The starting design is a nanobody of 119 residues, set against a carrier domain-containing protein from Alphaproteobacteria. It meets the target with its CDR3 loop, part of CDR1 and one face of its framework.

Target sequence: MDPKIADAIAAALSEVTERPVSNVTADMRFDRDFDLDSYMFVQFLLGLEDKVPGLRFDPESIGQAGFNTMGSLADHIAGRVSATGEMADA

Starting nanobody sequence: QVKLQESGGGLVQPGGSLRLSCASSVPLSVFTMLGWYRQAPGKQRELVAGIDGDDSVDYADSVKGRFTISRDDAKNTVFLQMNSLTTEDTAVYYCNAVRDPDEGYYVYWGQGTQVTVSS

Predicted structure:
Amino acid sequence: MDPKIADAIAAALSEVTERPVSNVTADMRFDRDFDLDSYMFVQFLLGLEDKVPGLRFDPESIGQAGFNTMGSLADHIAGRVSATGEMADA
Amino acid sequence: QVKLQESGGGLVQPGGSLRLSCASSVPLSVFTMLGWYRQAPGKQRELVAGIDGDDSVDYADSVKGRFTISRDDAKNTVFLQMNSLTTEDTAVYYCNAVRDPDEGYYVYWGQGTQVTVSS
Repeated sequence: MDPKIADAIAAALSEVTERPVSNVTADMRFDRDFDLDSYMFVQFLLGLEDKVPGLRFDPESIGQAGFNTMGSLADHIAGRVSATGEMADA
Repeated sequence: QVKLQESGGGLVQPGGSLRLSCASSVPLSVFTMLGWYRQAPGKQRELVAGIDGDDSVDYADSVKGRFTISRDDAKNTVFLQMNSLTTEDTAVYYCNAVRDPDEGYYVYWGQGTQVTVSS
């Protein structure tokens, strides 16, 4: 898992959960290991867009794949940042 | 496959009212959360109002008492009634829905509708 992406995920989780989060691993689950509900998950994604330059979650991409683990999200982010640069459409 | 379409935005004077609608291509009962977010220029999208499957509602502090979220399950539509508008309410308003199946979170956004409050 890309260390910069992992750090951004941990920072966004810390804000949403209001507790320190560090050392996230790819097999950790948002719903089980961090007890995120639907609202918290949306807030997490929005916070993550703010921490990762060029990252935008477009509606079709999010609606096509579920994100239940850190690894699946980190892989998605890595693919989007590498491909898009600055102009991801929603 | 899920589509959300906002309508009802426009130009309005301070103190005025608007009613936003969000039409869903699927029954609202499939979602664990529905809501409205807004994004002003240079700002992050922020929650305005949310309504969950138990009809519990939540509002941003800045809109409490002025905005009301509601839903019409027969029409697959979510509404946002906005009263006593100010220029600080100027933003693009997005409909949001979340579906939470066992295999992950699915988050849906509409295209947005512009609300402009100008004197």

Residues are numbered sequentially along each chain, not by an antibody convention. All structures here are computational models of the complex, and every outcome is a prediction drawn from them rather than a measurement.

The binder's T32, M33 and V98 gather around target S38, at the beginning of a helix. Its framework residues Y37, R45, L47 and W109 follow that helix, between them covering target Y39, V42, Q43 and L46. In CDR3, Y105 lies against target D31 and F41, and V107 meets target F41, L45 and I62. Binder E103, Y106 and Y108 reach the target loop that ends at N68. Each variant is built on the running best and compared with it.

G104P, in the binder's CDR3, scores far below the starting design. The glycine only grazes target G66, F67 and N68, and with proline the complex cannot be placed with confidence. Proline restricts the backbone and removes its amide hydrogen, so the loop may be unable to take the shape it needs.

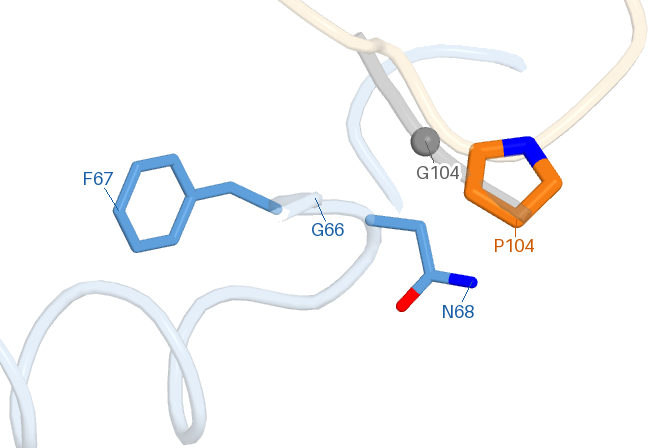
G104P beside target G66, F67 and N68, with the old side chain in gray, the new one in orange and target residues in blue. Dashes in these pictures mark polar contacts in a single prediction; the text counts only contacts that most of the models share.

With E103G, predicted affinity is essentially unchanged. The binder's glutamate makes a backbone hydrogen bond to target N68, whereas glycine only brushes D31, F67 and N68. Binder V107 and W109 also lose touch with target I62 and P59. These losses carry no evident net cost, and the starting design remains the running best.

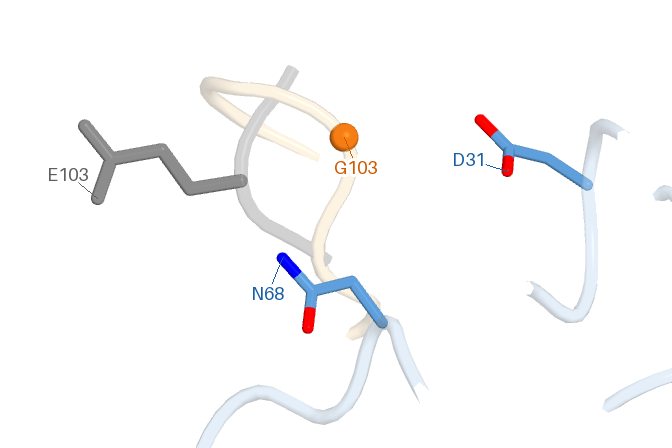
E103G with target D31 and N68.

The swap G104L raises predicted affinity and becomes the running best. Leucine rests against target F67 and N68, which glycine hardly reached, and plausibly buries nonpolar surface there without proline's backbone restriction. The wider interface shifts too. Binder Q1 and V2 engage target Q64, and binder Q39 hydrogen-bonds to target R56, while the contacts of binder E103 with N68, V107 with I62 and W109 with P59 disappear.

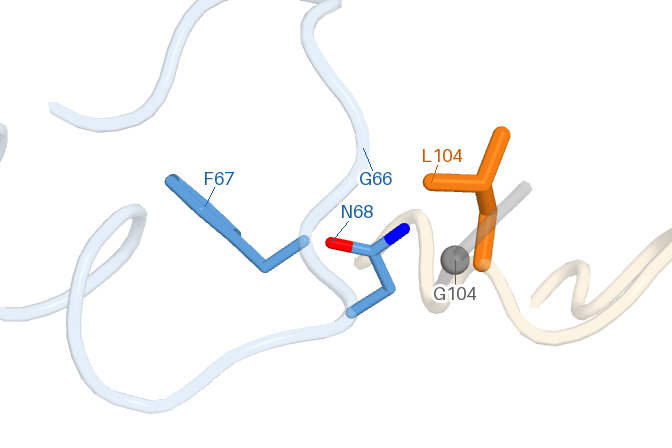
G104L with target G66, F67 and N68.

E103G, now made alongside L104, is favored by the calculation and is carried forward. In this background the glutamate forms salt bridges with target R29 and R32, but also presses against the like-charged D31. Glycine gives up both attraction and repulsion, and the backbone of binder D102 gains a hydrogen bond to target R29. Relief from D31, or added freedom in the loop, may outweigh the salt bridges. The same swap can thus fare differently once its neighbor changes.

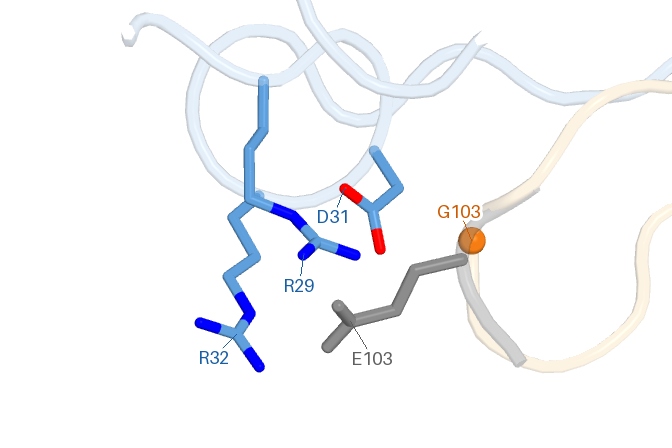
E103G with target R29, D31 and R32.

Predicted affinity falls sharply with Y105D. The binder's tyrosine sits among target F30, D31, L36 and F41, hydrogen-bonds to the L36 backbone and pairs its own backbone with that of F67. The aspartate variant yields no reliable binding geometry. A short, charged side chain probably suits this largely nonpolar pocket poorly, especially with target D31 nearby.

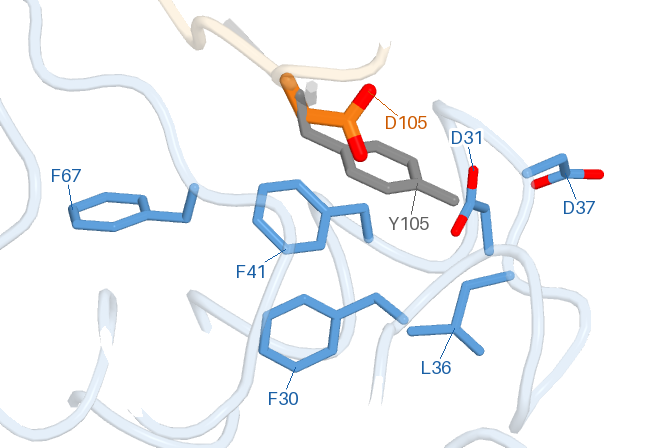
Y105D with target F30, D31, L36, D37, F41 and F67.

Y105F scores level with the running best and is not kept. Phenylalanine loses the hydrogen bond to target L36 but stays against F30, D31 and F41, reaches D37 and S38, and preserves the backbone pairing with F67. The ring therefore appears to matter more than its hydroxyl.

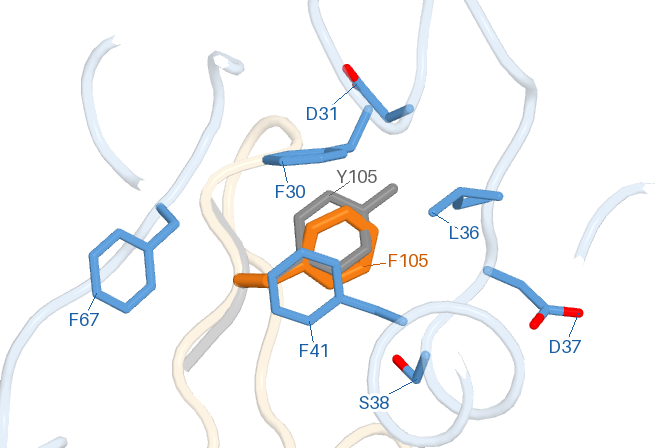
Y105F with target F30, D31, L36, D37, S38, F41 and F67.

Y105N is strongly disfavored by the calculation. Asparagine hydrogen-bonds to the backbone of target F67 and still touches F41, but leaves F30, D31 and L36 uncovered. Binder Q39 and Y94 also lose their hydrogen bonds to target R56. Since asparagine is neutral, charge is unlikely to be the whole problem with aspartate: neither can fill the space of the ring.

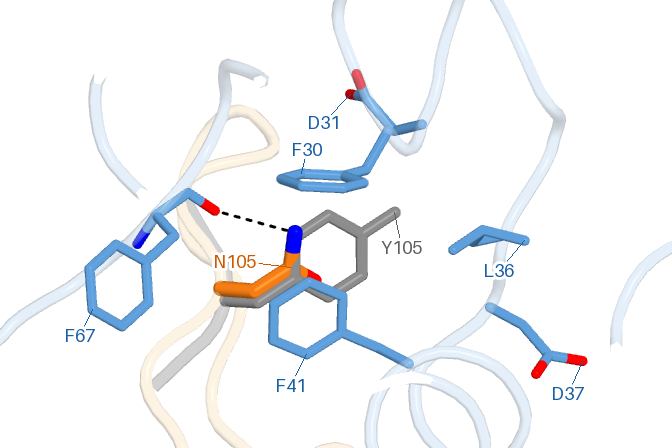
Y105N with target F30, D31, L36, D37, F41 and F67.

For V98L, predicted affinity is much lower. The binder's valine lies against target S38, and leucine extends that contact to V42. Elsewhere, the hydrogen bonds from binder Q39 and Y94 to target R56 vanish, as does that from D102 to target R29. The longer side chain may wedge the two proteins out of register, gaining locally at the expense of the rest of the interface.

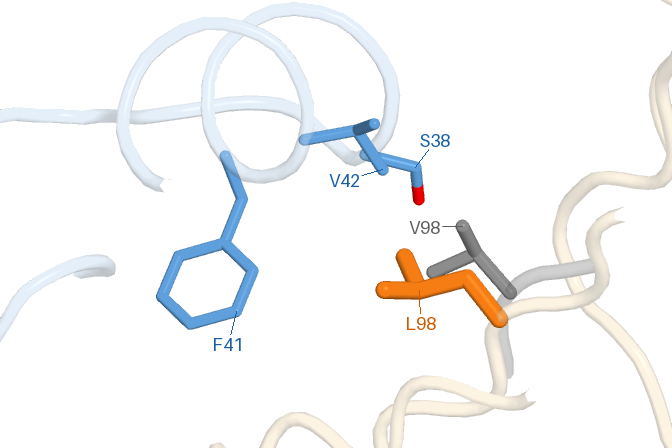
V98L with target S38, F41 and V42.

The Y105S variant scores far below the running best. Serine retains contact with target F41 and the backbone pairing with F67, but abandons F30, D31 and L36. Binder W109 picks up target F57, while D102 loses its bond to target R29. As with asparagine, backbone pairing seems insufficient when the pocket is left mostly empty.

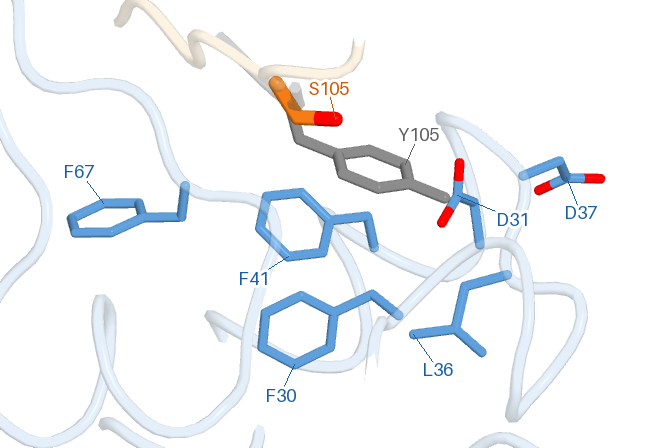
Y105S with target F30, D31, L36, D37, F41 and F67.

Together, D58R and D100T increase predicted affinity, and both enter the running best. In CDR2, the aspartate has no steady partner, whereas arginine lies against target Y39. In CDR3, threonine trades a hydrogen bond with target S38 for a glancing contact, and the bond from binder D102 to target R29 is lost. Arginine pairs well with aromatic rings, and removing negative charge may suit this acidic target, but neither swap can be credited separately.

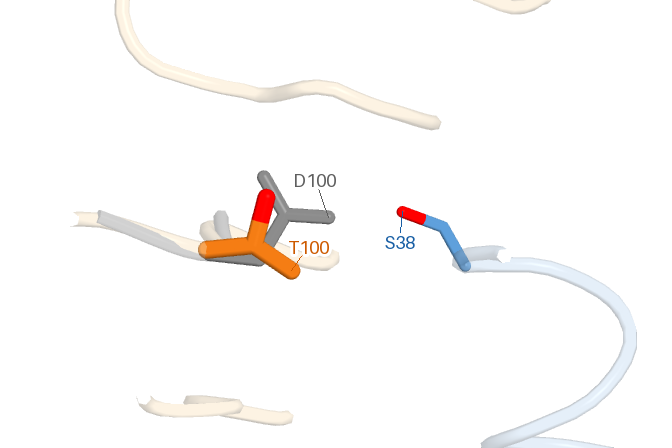
D100T with target S38.

T100G lowers predicted affinity. The binder's threonine makes only light contact with target S38, and glycine makes no lasting contact at all. A new hydrogen bond from binder Q44 to the backbone of target L46 does not compensate. The lost contact is small, so greater flexibility in CDR3 may be part of the cost.

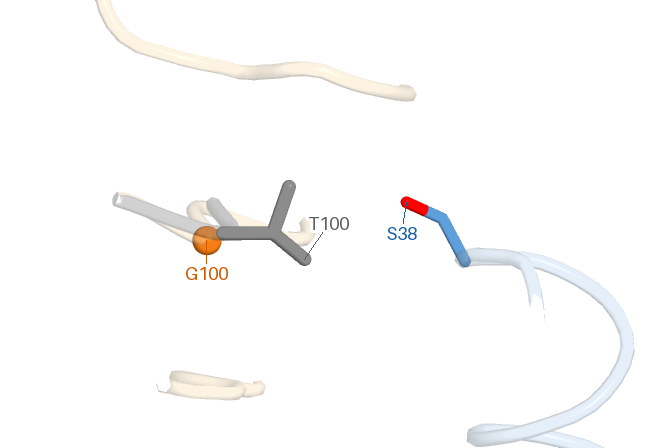
T100G with target S38.

The calculation is indifferent to T32A, so threonine stays. Alanine cannot make the CDR1 threonine's hydrogen bond to target S38, and binder Y37 loses its bond to target Q43. Meanwhile, the backbones of binder G50 and I51 gain hydrogen bonds to target Y39. The gains and losses may roughly cancel.

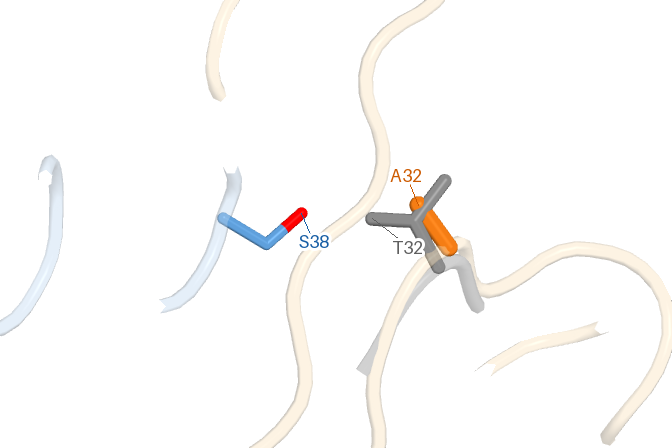
T32A with target S38.

Predicted affinity is higher with M33L, which joins the running best. At this stage the binder's methionine touches target S38, Y39 and V42, while leucine keeps only S38 and Y39. The contacts alone do not explain the gain, although a shorter, less flexible hydrophobic side chain may settle more readily against the helix.

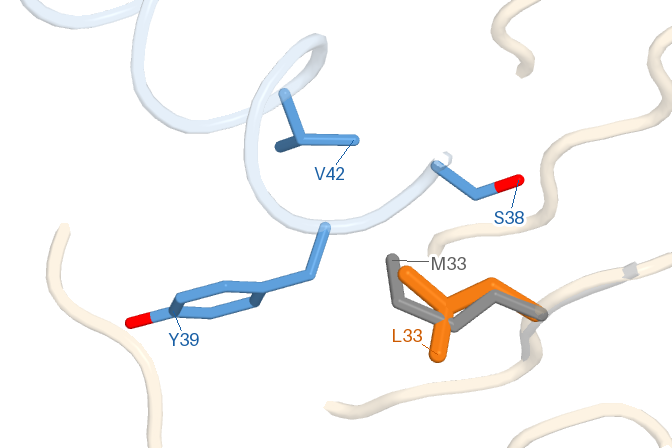
M33L with target S38, Y39 and V42.

The combination of T32F and G103K scores far below the running best. Phenylalanine gives up the hydrogen bond to target S38 and scarcely touches it, while lysine comes to rest against target D31. Binder Y105 loses its hydrogen bond to the D31 backbone and its side-chain packing with L36, and binder R45 parts from target R56. Added bulk at either position could be disturbing the tyrosine's pocket, but the two effects cannot be separated.

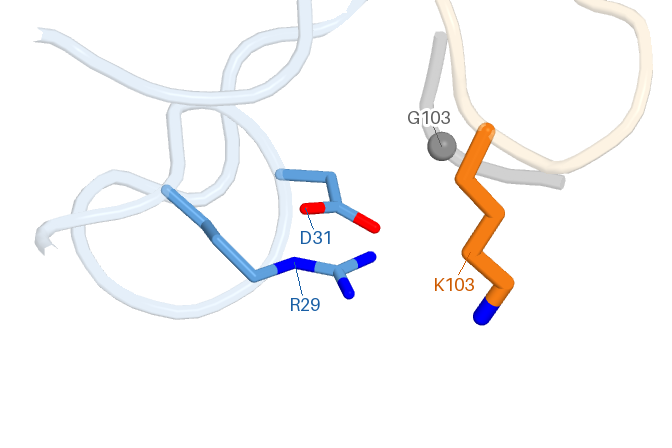
G103K with target R29 and D31.

When Y105N is made on the present running best, predicted affinity again decreases steeply. Asparagine keeps target F41 and bonds to the F67 backbone, but forfeits the tyrosine's contacts with F30, D31 and L36. Binder R45 and W109 also slip away from target R56 and P59. The swaps adopted in the meantime do not appear to have relaxed the need for a ring.

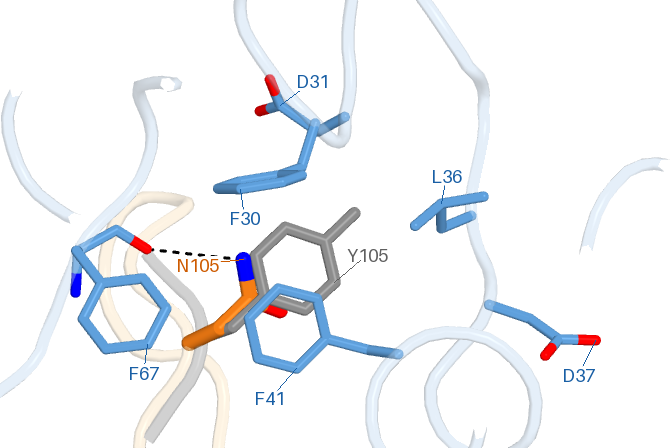
Y105N with target F30, D31, L36, D37, F41 and F67.

Y106F leaves predicted affinity about where it was, and tyrosine is retained. Both binder side chains lie along target Q64, A65 and G66. This stretch of loop seems to use the flat aromatic surface and to gain little from the hydroxyl.

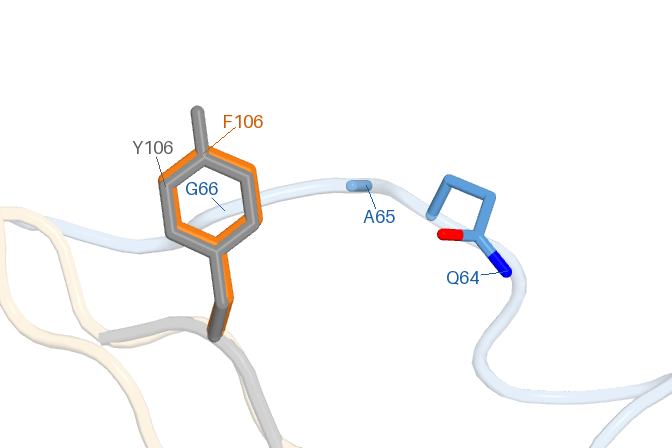
Y106F with target Q64, A65 and G66.

N96Y, at the base of CDR3, is heavily disfavored by the calculation. Tyrosine presses on target V42, which asparagine only skims, and binder L47 gains contacts with target V42, Q43 and L46. However, binder Y37 loses V42, and the hydrogen bonds from binder V2 to target Q64 and from binder Q39 to target R56 break. As with V98L, extra bulk near V42 appears to displace the binder.

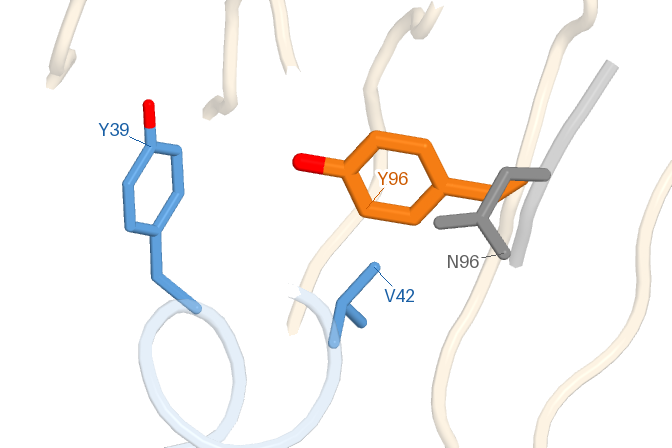
N96Y with target Y39 and V42.

P101E scores above the running best and replaces it. Neither proline nor glutamate makes a steady contact with the target, so the effect is presumably indirect. Binder V107 regains its contact with target I62, which suggests that removing the proline lets CDR3 settle differently. Nothing in the contacts points to a role for the new charge.

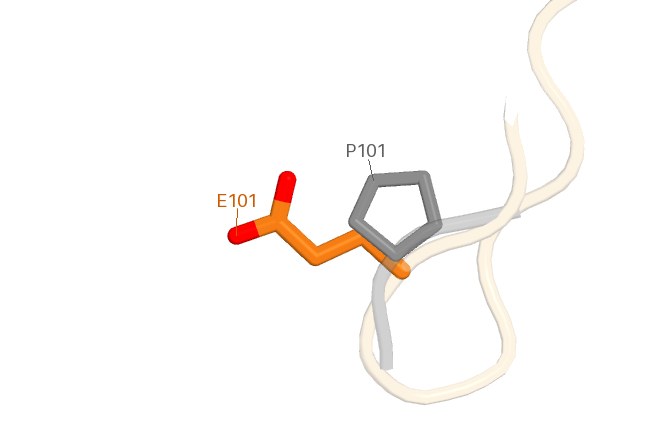
P101E, with no target residue near enough to be drawn.

With E101 in place, T100G gives a lower predicted affinity, as it did before. The binder again loses its faint contact with target S38 and gains nothing in return. The repeated result is consistent with threonine helping to hold the loop in shape, and it stays.

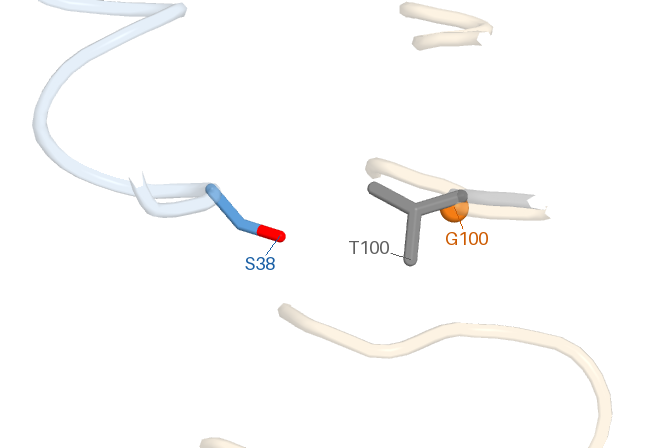
T100G with target S38.

The best design overall carries M33L, D58R, D100T, P101E, E103G and G104L. It scores far above the starting design, and its interface is predicted with confidence.

Final nanobody sequence: QVKLQESGGGLVQPGGSLRLSCASSVPLSVFTLLGWYRQAPGKQRELVAGIDGDDSVRYADSVKGRFTISRDDAKNTVFLQMNSLTTEDTAVYYCNAVRTEDGLYYVYWGQGTQVTVSS

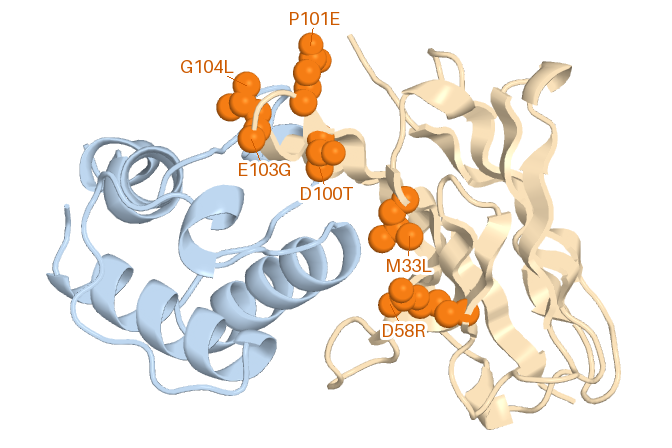
The whole final complex, with the target in pale blue, the binder in pale orange and the side chains that differ from the start as orange spheres.

The predictions favor a binder that fills the pocket formed by target F30, D31, L36 and F41 with an aromatic ring at position 105, where tyrosine and phenylalanine serve about equally. Beside it, they favor leucine at 104 against target F67 and N68, with glycine at 103. Either of the same two aromatics suits position 106, along target A65 and G66. At target S38 and Y39, they favor leucine at 33, valine at 98, and the pairing of arginine at 58 with threonine at 100. Position 32 accepts threonine or alanine, and glutamate is preferred to proline at 101.

The remaining interface was not varied directly, but is extensive in the final model. Binder Y37, L47, V107 and W109 cover the nonpolar face of the target helix, while Q39, Q44, R45 and Y94 provide polar partners for target E49, D50 and R56. The calculation disfavors small polar or acidic residues at 105, proline at 104, glycine at 100, and phenylalanine at 32 combined with lysine at 103. It also disfavors the larger side chains tried at 96 and 98, where a closer approach to target V42 comes with the loss of hydrogen bonds elsewhere.